The target is the stress-response A/B barrel domain-containing protein of Serpula lacrymans var. lacrymans.

Target sequence: MTIHHIVLYKLLPEATEENLESIKNEVRLLGVKIPQIKEVKVGHSIFNPLGQGFDDGVIFVFDNEDDLNAYRVHEAHISYQQFSGPYLKDKLIFDIEVDD

Starting nanobody, numbered sequentially along its chain: QVQLQESGGGLVQAGGSLRLSCAASGTISSDDIMGWYRQAPGKERELVAGITSSGTAVYADSVKGRFTISRDNAKNTVYLQMNSLKPEDTAVYYCAVWENRGGSYSRNPSYWGQGTQVTVSS

Predicted structure:
């Protein structure tokens, strides 16, 4: 059983592709820095007519909810939020439990 | 298969500097993350630093401000400049690679080097 922490975001109009790639690099390194993160999935969005205007997203995988909760308060995660926040118009967070 | 070869370890006095190098043989993707772990006697192996191909880096709190990680993508080589060394930095230092598997990165590195000893005397 794992938890898939799904984060979709909308970028502000002034955010560039370079800004987006910097955000993705920070996310990749969260997986290195924060031991509670089991796996990070970072890719590129593809067109979806039902996408509701979200520009991109990332997935974090945790072994359990306690690890997810530890991640939420981790200093590296908080620093990442401060780094990325100026580029984001909106975020959707959706967590699912997967039997794997 | 990737093989990692560390170099640059040795004996140094406290306050001194060392530069570690790790060359990767085999196929390294530009999306792979490279980095360093260390293991002191009787302790768990711990992260020191990691770096993406674009140069974005993270550091363990214990080394921040003293160590600098860098990467030469053309040579598939990662470096660790270690300044202001302390006896607490004494450890075997391991090169590590987190493989990009279709956009996915596991928390545990995919490949490890053999390790190089760093000994900091007081």
């Amino acid at each position: 059983m794992t938890i898939h922490h799904i984060v979709l975001y909308k970028l502000l109009p002034e955010a560039t592709e370079e800004n987006l790639e910097s955000i993705k690099n920070e996310v990749r390194l969260l997986g290195v820095k924060i031991p509670q993160i089991k796996e990070v999935k970072v890719g590129h969005s593809i067109f979806n007519p039902l996408g509701q205007g979200f520009d991109d997203g990332v997935i974090f995988v945790f072994d359990n909810e306690d690890d997810l909760n530890a991640y939420r308060v981790h200093e590296a995660h908080i620093s990442y939020q401060q780094f990325s926040g100026p580029y984001l118009k909106d975020k959707l967070i959706f967590d699912i439990e997967v039997d794997d | 298969q990737v093989q990692l070869q560390e170099s640059g370890g040795g004996l140094v006095q406290a306050g001194g500097s060392l530069r570690l190098s790790c060359a990767a043989s085999g196929t390294i993707s530009s999306d792979d993350i490279m980095g360093w772990y260390r293991q002191a006697p009787g302790k768990e192996r711990e992260l020191v630093a990691g770096i993406t191909s674009s140069g974005t880096a993270v550091y363990a709190d214990s080394v921040k401000g003293r160590f600098t990680i860098s990467r030469d993508n053309a040579k598939n080589t990662v470096y660790l400049q270690m300044n202001s060394l302390k006896p607490e930095d004494t450890a075997v230092y391991y090169c590590a690679v987190w493989e990009n598997r279709g956009g996915s990165y596991s928390r545990n590195p995919s490949y490890w080097g053999q390790g190089t000893q760093v000994t900091v005397s007081s």

All structures and outcomes here are computed predictions, untested in the laboratory.

What happens when the binder has phenylalanine in place of Ile33 in CDR1 and proline in place of Tyr105 in CDR3?

Result: The mutant ranks far worse than the start, which remains the working design. Ile33 rests against the target's Arg28, Leu29 and Val32, while Tyr105 hydrogen-bonds to target Arg28 and pairs its backbone with that of Val40. The mutant has no reliable predicted placement. Proline lacks the amide hydrogen used in backbone pairing, and phenylalanine may crowd the target's helix, so either could be responsible.

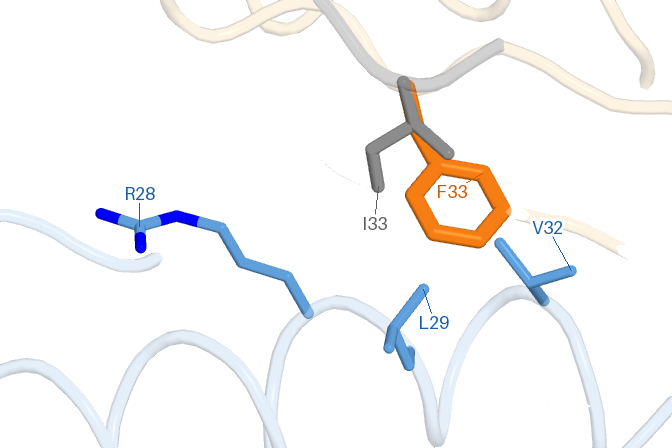
Phenylalanine in place of Ile33, overlaid on the earlier pose, with the old side chain gray, the new one orange and target Arg28, Leu29 and Val32 blue. Throughout, dashed lines are the polar contacts of just the one model drawn; only those that persist from model to model count as bonds in the text.

How does the binder fare with glutamate in place of Thr56 in CDR2 and aspartate in place of Ser104 in CDR3?

Result: It is expected to be a much weaker binder, and neither substitution is kept. Thr56 lies against target Asn25 and Leu29, and Ser104 hydrogen-bonds to target Glu39. The new contacts are uncertain, but aspartate would plausibly repel Glu39, and glutamate would bring a charge beside nonpolar Leu29.

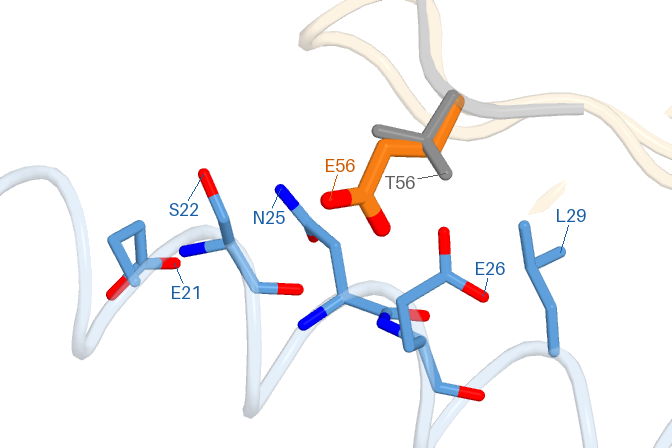
Glutamate in place of Thr56, overlaid on the earlier pose near target Asn25, Glu26 and Leu29.

What about leucine in place of Asp31 in CDR1, together with leucine in place of Thr52 in CDR2?

Result: This mutant ranks better and becomes the working design. Asp31 has no steady partner, whereas Leu31 grazes target Arg28. Leu52 keeps threonine's contacts with target Asn25 and Leu29 and also reaches Arg28. More nonpolar surface against the helix, including arginine's hydrocarbon stem, probably helps, though neither leucine can be credited alone.

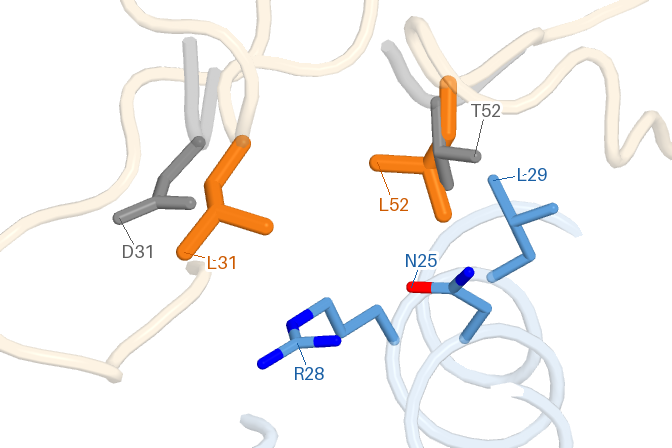
Leucines in place of Asp31 and Thr52, with target Asn25, Arg28 and Leu29.

What does threonine in place of Val58, in CDR2, do by itself?

Result: The mutant ranks far worse, so Val58 stays for now. Valine sits against target Leu29 and Val32, and with threonine the complex cannot be modelled with confidence. Trading a methyl for a hydroxyl may cost some nonpolar contact in this sequence, but the contacts do not explain so large a drop.

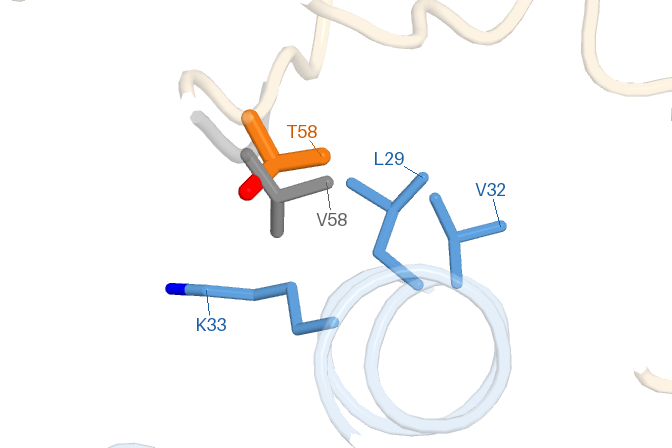
Threonine in place of Val58, beside target Leu29, Val32 and Lys33.

What if the binder takes tyrosine in place of Leu31 and, in CDR2, aspartate in place of Gly50 and tyrosine in place of Ile51?

Result: A much weaker binder is expected, and the working design stands. Leu31 and Gly50 only brush target Arg28 and Leu29, respectively, and Ile51 makes no lasting contact. No dependable pose emerges. One possibility is that aspartate forces a charge toward Leu29 where glycine has no side chain at all.

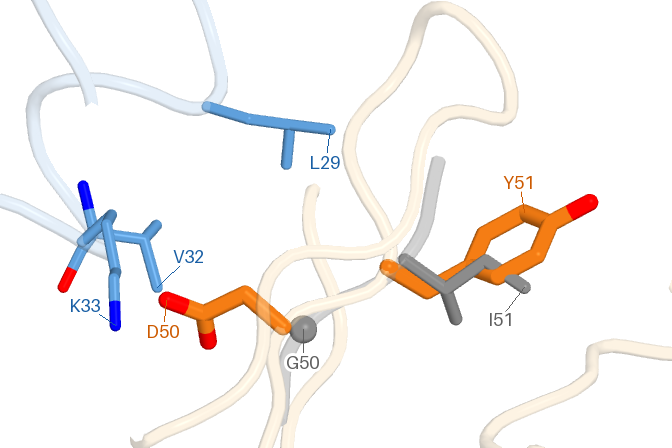
Aspartate in place of Gly50 and tyrosine in place of Ile51, overlaid on the earlier pose by target Leu29, Val32 and Lys33.

How do arginine in place of Thr56 and aspartate in place of Arg107, in CDR3, affect the design?

Result: It ranks far worse, and both are dropped. Arg107 hydrogen-bonds to the backbone of target Pro35, leans on Ile37 and Lys38, pairs backbones with Lys38 and forms a salt bridge with Asp63. The mutant's position is unresolved, but a short, negative aspartate would probably lose that reach and repel Asp63. The bulky arginine at 56 may add to the cost.

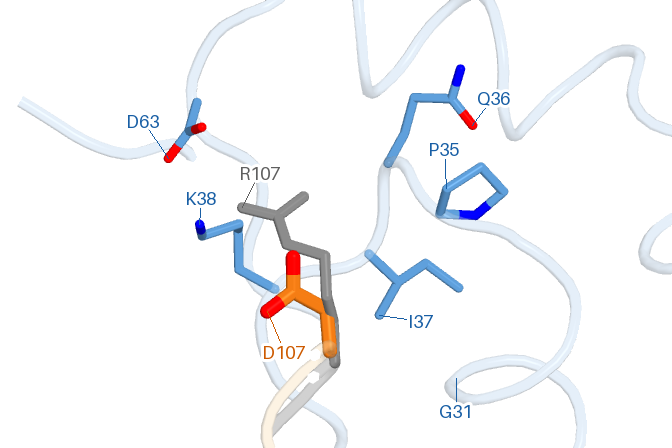
Aspartate in place of Arg107, with target Pro35, Ile37, Lys38 and Asp63.

What comes of phenylalanine in place of Leu31 plus leucine in place of Ala57 in CDR2?

Result: This is expected to be a far weaker binder and is set aside. Leu31 makes only glancing contact with target Arg28, as Ala57 does with target Leu29. Both replacements are larger and might fit poorly, but without a trustworthy pose the cause stays open.

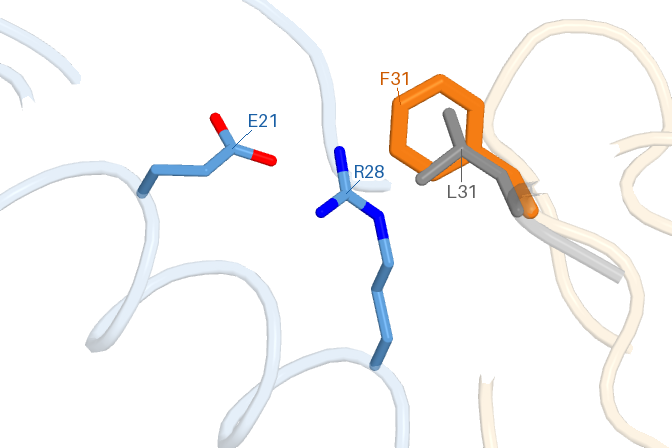
Phenylalanine in place of Leu31, near target Glu21 and Arg28.

And if phenylalanine in place of Leu31 comes with valine in place of Ile33 and serine in place of Arg107?

Result: The mutant ranks far worse, leaving the working design unchanged. It cannot be placed reliably on the target. Serine cannot reproduce the salt bridge to target Asp63, and valine trims a side chain that meets target Arg28, Leu29 and Val32. Either loss could matter, as could the phenylalanine.

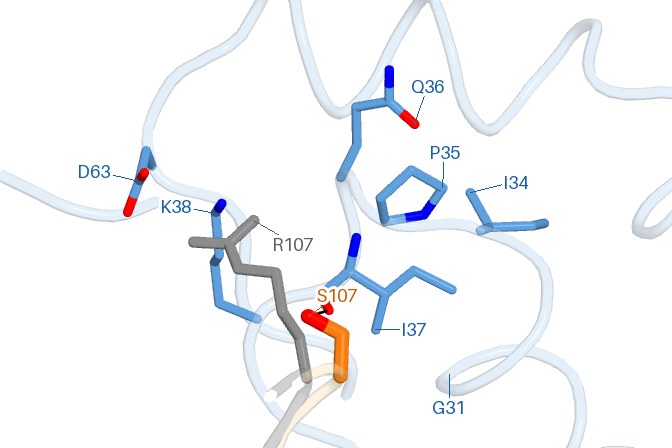
Serine in place of Arg107, with target Pro35, Ile37, Lys38 and Asp63.

Where does a mutant land with isoleucine in place of Leu31 and glycine in place of Ser104?

Result: It ranks far worse and is discarded. Its binding geometry is uncertain. Glycine removes the hydroxyl that can bond to target Glu39 and may loosen CDR3, while isoleucine changes the branching near target Arg28. Their effects cannot be separated.

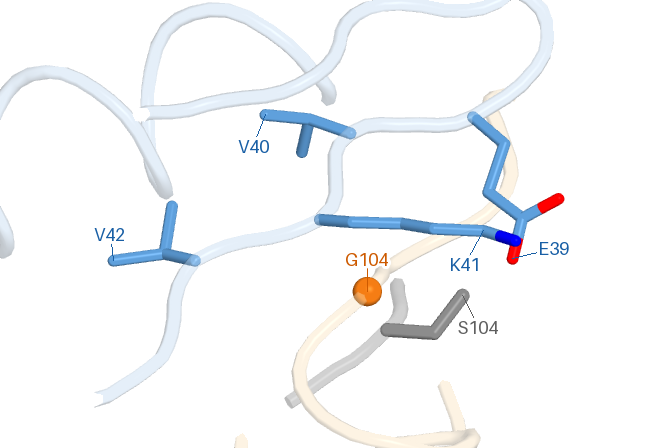
Glycine in place of Ser104, alongside target Glu39, Val40, Lys41 and Val42.

What happens with threonine in place of Val58 when CDR3 also has lysine in place of Glu99 and glycine in place of Ser106?

Result: The mutant is expected to be a stronger binder, and all three substitutions enter the working design. Thr58 keeps valine's contact with target Leu29 but not Val32. Position 99 has no steady contact either way, and Gly106, like serine, skims target Lys38 and Glu39. Binder Arg107 gains a hydrogen bond to the backbone of target Ile37. Since Thr58 alone ranks far worse, the CDR3 changes probably account for the gain, perhaps by letting the loop settle differently.

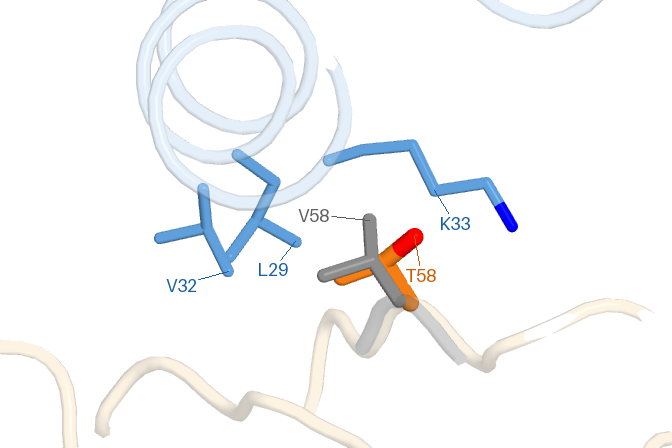
Threonine in place of Val58, with target Leu29, Val32 and Lys33.

How does the design respond to glutamate in place of Leu52, glutamate in place of Thr56 and histidine in place of Arg107?

Result: It ranks far worse, and none is carried forward. No convincing complex is predicted. Leu52 and Thr56 both cover target Asn25 and Leu29, a patch probably ill suited to two carboxylates. Histidine, shorter than arginine and mostly neutral, is unlikely to maintain the salt bridge with target Asp63.

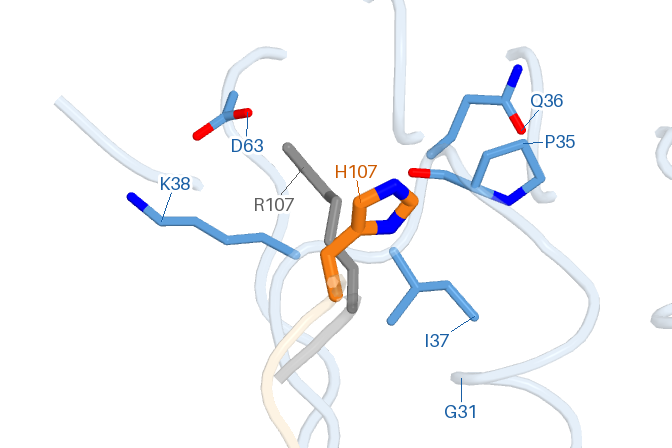
Histidine in place of Arg107, overlaid on the earlier pose near target Pro35, Ile37, Lys38 and Asp63.

What is the effect of glycine in place of Ser53, in CDR2, with nothing else changed?

Result: The mutant ranks better and is the new working design. Neither residue touches the target steadily, so contacts do not explain the gain. Glycine allows backbone angles that serine disfavors, which might ease the turn between the binder's Leu52 and Ser54, both of which meet target Asn25.

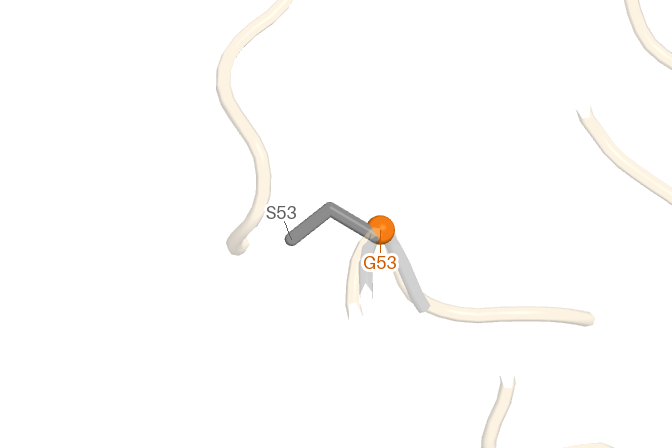
Glycine in place of Ser53, with no target residue close enough to draw.

What does phenylalanine in place of Leu31 do on its own?

Result: A weaker binder is expected, so leucine stays. Leu31 by now rests against target Arg28, and phenylalanine does the same, while binder Ser104 adds packing against target Glu39. No lost contact accounts for the decline; the rigid ring may simply fit less comfortably.

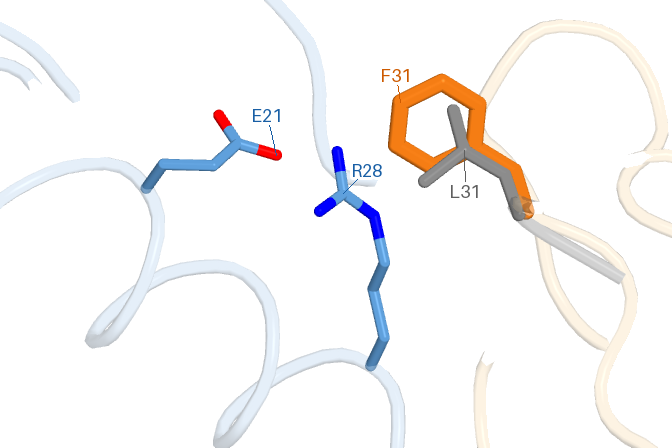
Phenylalanine in place of Leu31, beside target Glu21 and Arg28.

What follows from valine in place of Thr58, glutamate in place of Lys99 and leucine in place of Asn100 in CDR3?

Result: This mutant ranks far worse and is not adopted. Val58 regains target Val32, and binder Ser104 packs against target Glu39 and Lys41, but binder Arg107 loses its packing against target Ile37. Positions 99 and 100 have no steady contact before or after, so any effect of theirs is presumably indirect, through loop shape or charge.

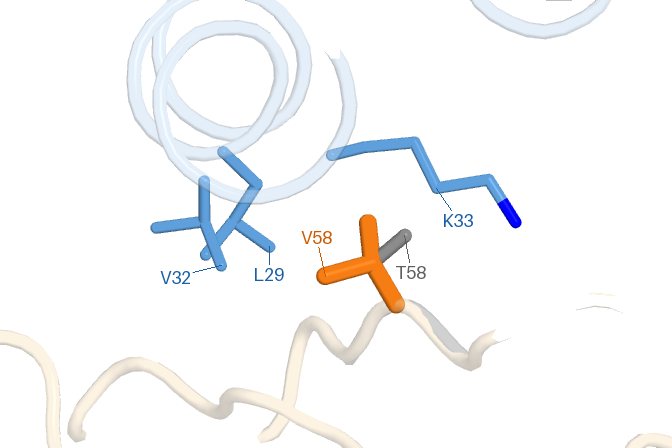
Valine in place of Thr58, near target Leu29, Val32 and Lys33.

What if valine in place of Thr58 is paired with aspartate in place of Ser110 in CDR3?

Result: The mutant ranks about the same, and the working design is retained. Valine here meets only target Leu29, as threonine does, and neither residue at 110 engages the target. Unless the substitutions offset each other, valine and threonine are nearly interchangeable in this setting, which points to positions 99 and 100 in the previous mutant's drop.

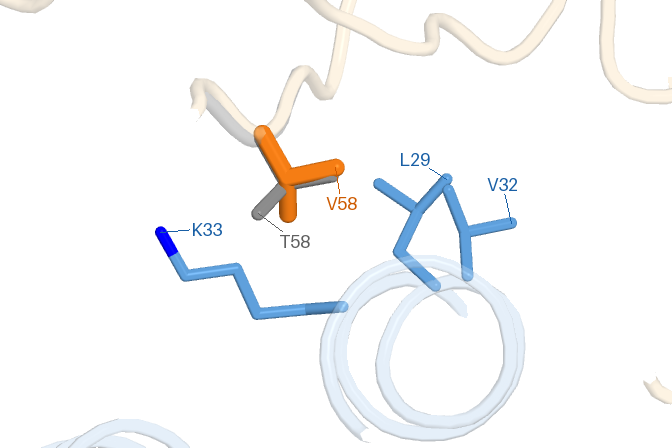
Valine in place of Thr58, with target Leu29, Val32 and Lys33.

How does the binder do with tyrosine in place of Leu31, asparagine in place of Ser104 and threonine in place of Gly106?

Result: It is expected to be a much weaker binder, and all three are left behind. Tyr31 keeps the contact with target Arg28 and adds a hydrogen bond to Glu21. Asn104 bonds to target Lys41 as well as Glu39, Thr106 presses more closely on Glu39, and binder Arg107 adds packing against target Pro35. These gains do not explain the outcome. Exposed hydrogen bonds compete with water and may not repay the cost of fitting larger side chains.

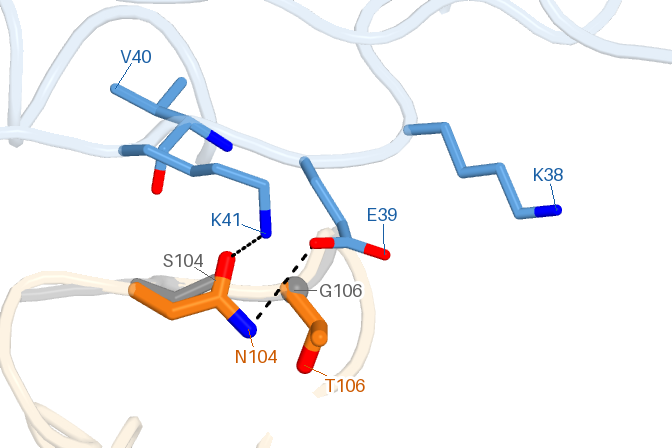
Asparagine in place of Ser104 and threonine in place of Gly106, along target Lys38, Glu39, Val40 and Lys41.

What about isoleucine in place of Thr56 and phenylalanine in place of Tyr59, both in CDR2, with valine in place of Asn100?

Result: The mutant ranks far worse, so the working design holds. Ile56 still lies against target Asn25 and Leu29, Phe59 keeps the backbone hydrogen bond to target Lys33, and position 100 remains without a partner. Binder Ser104 gains packing against target Glu39. The contacts offer no clear cause, though each substitution removes a polar group that may support a loop or face water.

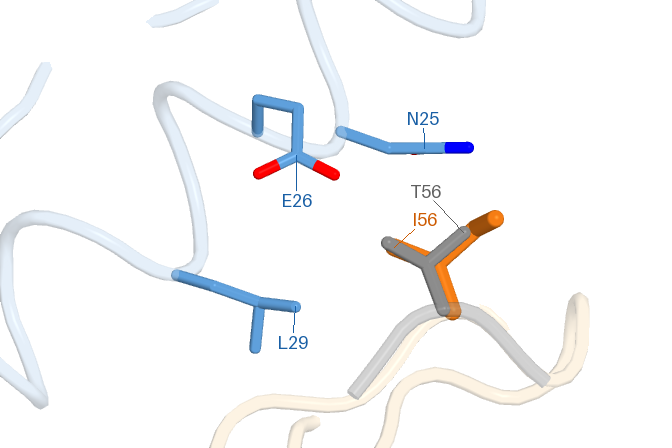
Isoleucine in place of Thr56, beside target Asn25, Glu26 and Leu29.

What is the outcome with glutamine in place of Thr58, histidine in place of Tyr59 and aspartate in place of Ser104?

Result: A far weaker binder is expected, and nothing is kept. The original residues contact target Leu29, Lys33 and Glu39, respectively, while the mutant finds no well-defined position. As in the earlier mutant with Asp104, repulsion from Glu39 is plausible, but neither case isolates it.

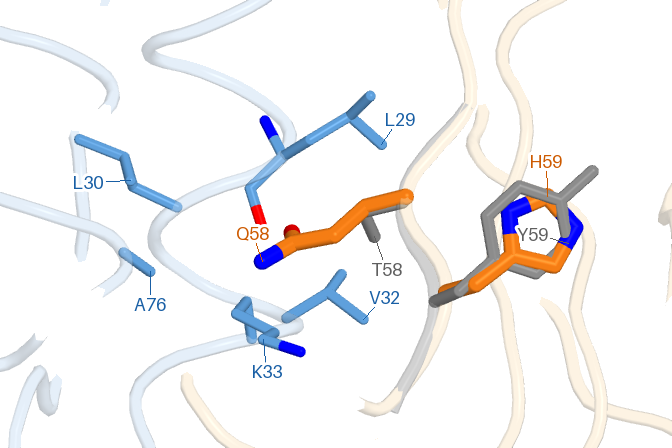
Glutamine in place of Thr58 and histidine in place of Tyr59, overlaid on the earlier pose by target Leu29, Val32 and Lys33.

How do arginine in place of Leu31 and histidine in place of Tyr105 play out?

Result: The mutant ranks far worse and is passed over. Arg31 still lies against target Arg28 but brings a like charge close to it. His105 keeps the packing against Arg28 and the backbone pairing with target Val40, yet loses tyrosine's hydrogen bond to the former and packing against the latter. Binder Arg107 also loses its bond to the target's Ile37 backbone. Repulsion and lost contacts may both contribute.

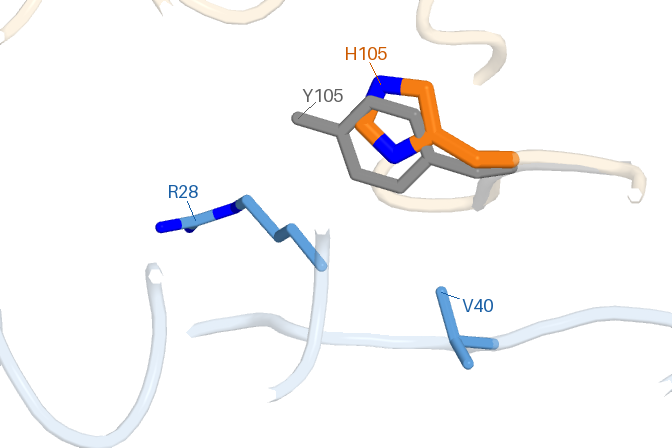
Histidine in place of Tyr105, with target Arg28 and Val40.

The best design overall is the working design that acquires Gly53, and it ranks far better than the start, with a confidently predicted interface. Its new residues are Leu31, Leu52, Gly53, Thr58, Lys99 and Gly106.

Final sequence: QVQLQESGGGLVQAGGSLRLSCAASGTISSLDIMGWYRQAPGKERELVAGILGSGTATYADSVKGRFTISRDNAKNTVYLQMNSLKPEDTAVYYCAVWKNRGGSYGRNPSYWGQGTQVTVSS

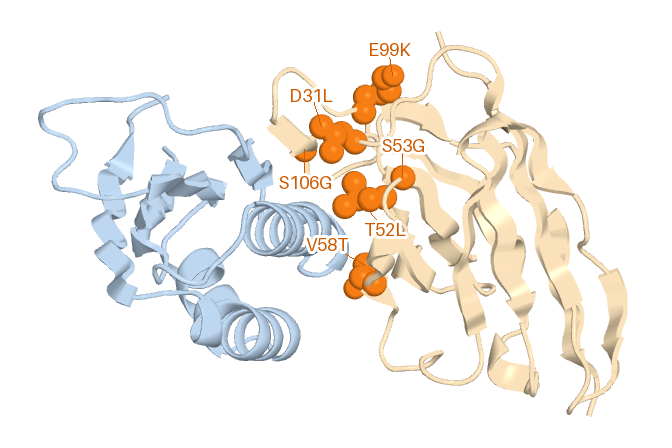
The whole final complex, with the target pale blue, the binder pale orange and side chains that differ from the start as orange spheres.

The predictions favor a binder that covers the target's helix, around Arg28, Leu29 and Val32, with mostly nonpolar side chains: aliphatic Leu31, Ile33, Leu47 and Leu52, aromatic Trp98, threonine at 56, and threonine or valine at 58, depending on context. Polar contacts border this patch, from binder Ser54 to target Asn25, and from binder Asp61 and the Tyr59 backbone to target Lys33.

Along the target's strand, they favor backbone pairing of binder Gly103, Tyr105 and Arg107 with target Val42, Val40 and Lys38. The preferred side chains are a small hydroxyl at 104 for target Glu39, tyrosine at 105 for Arg28, and a long, positive arginine at 107 for Asp63 and the nearby backbone. Glycine is favored at binder position 53, and Lys99 and Gly106 as part of a combination.

The predictions argue against aromatic or positive residues at binder position 31, acids facing target Leu29 or Glu39, and replacing binder Tyr105, Arg107 or polar Asn100, although most of that evidence comes from combined substitutions. Extra contacts alone are no reason to expect a stronger binder.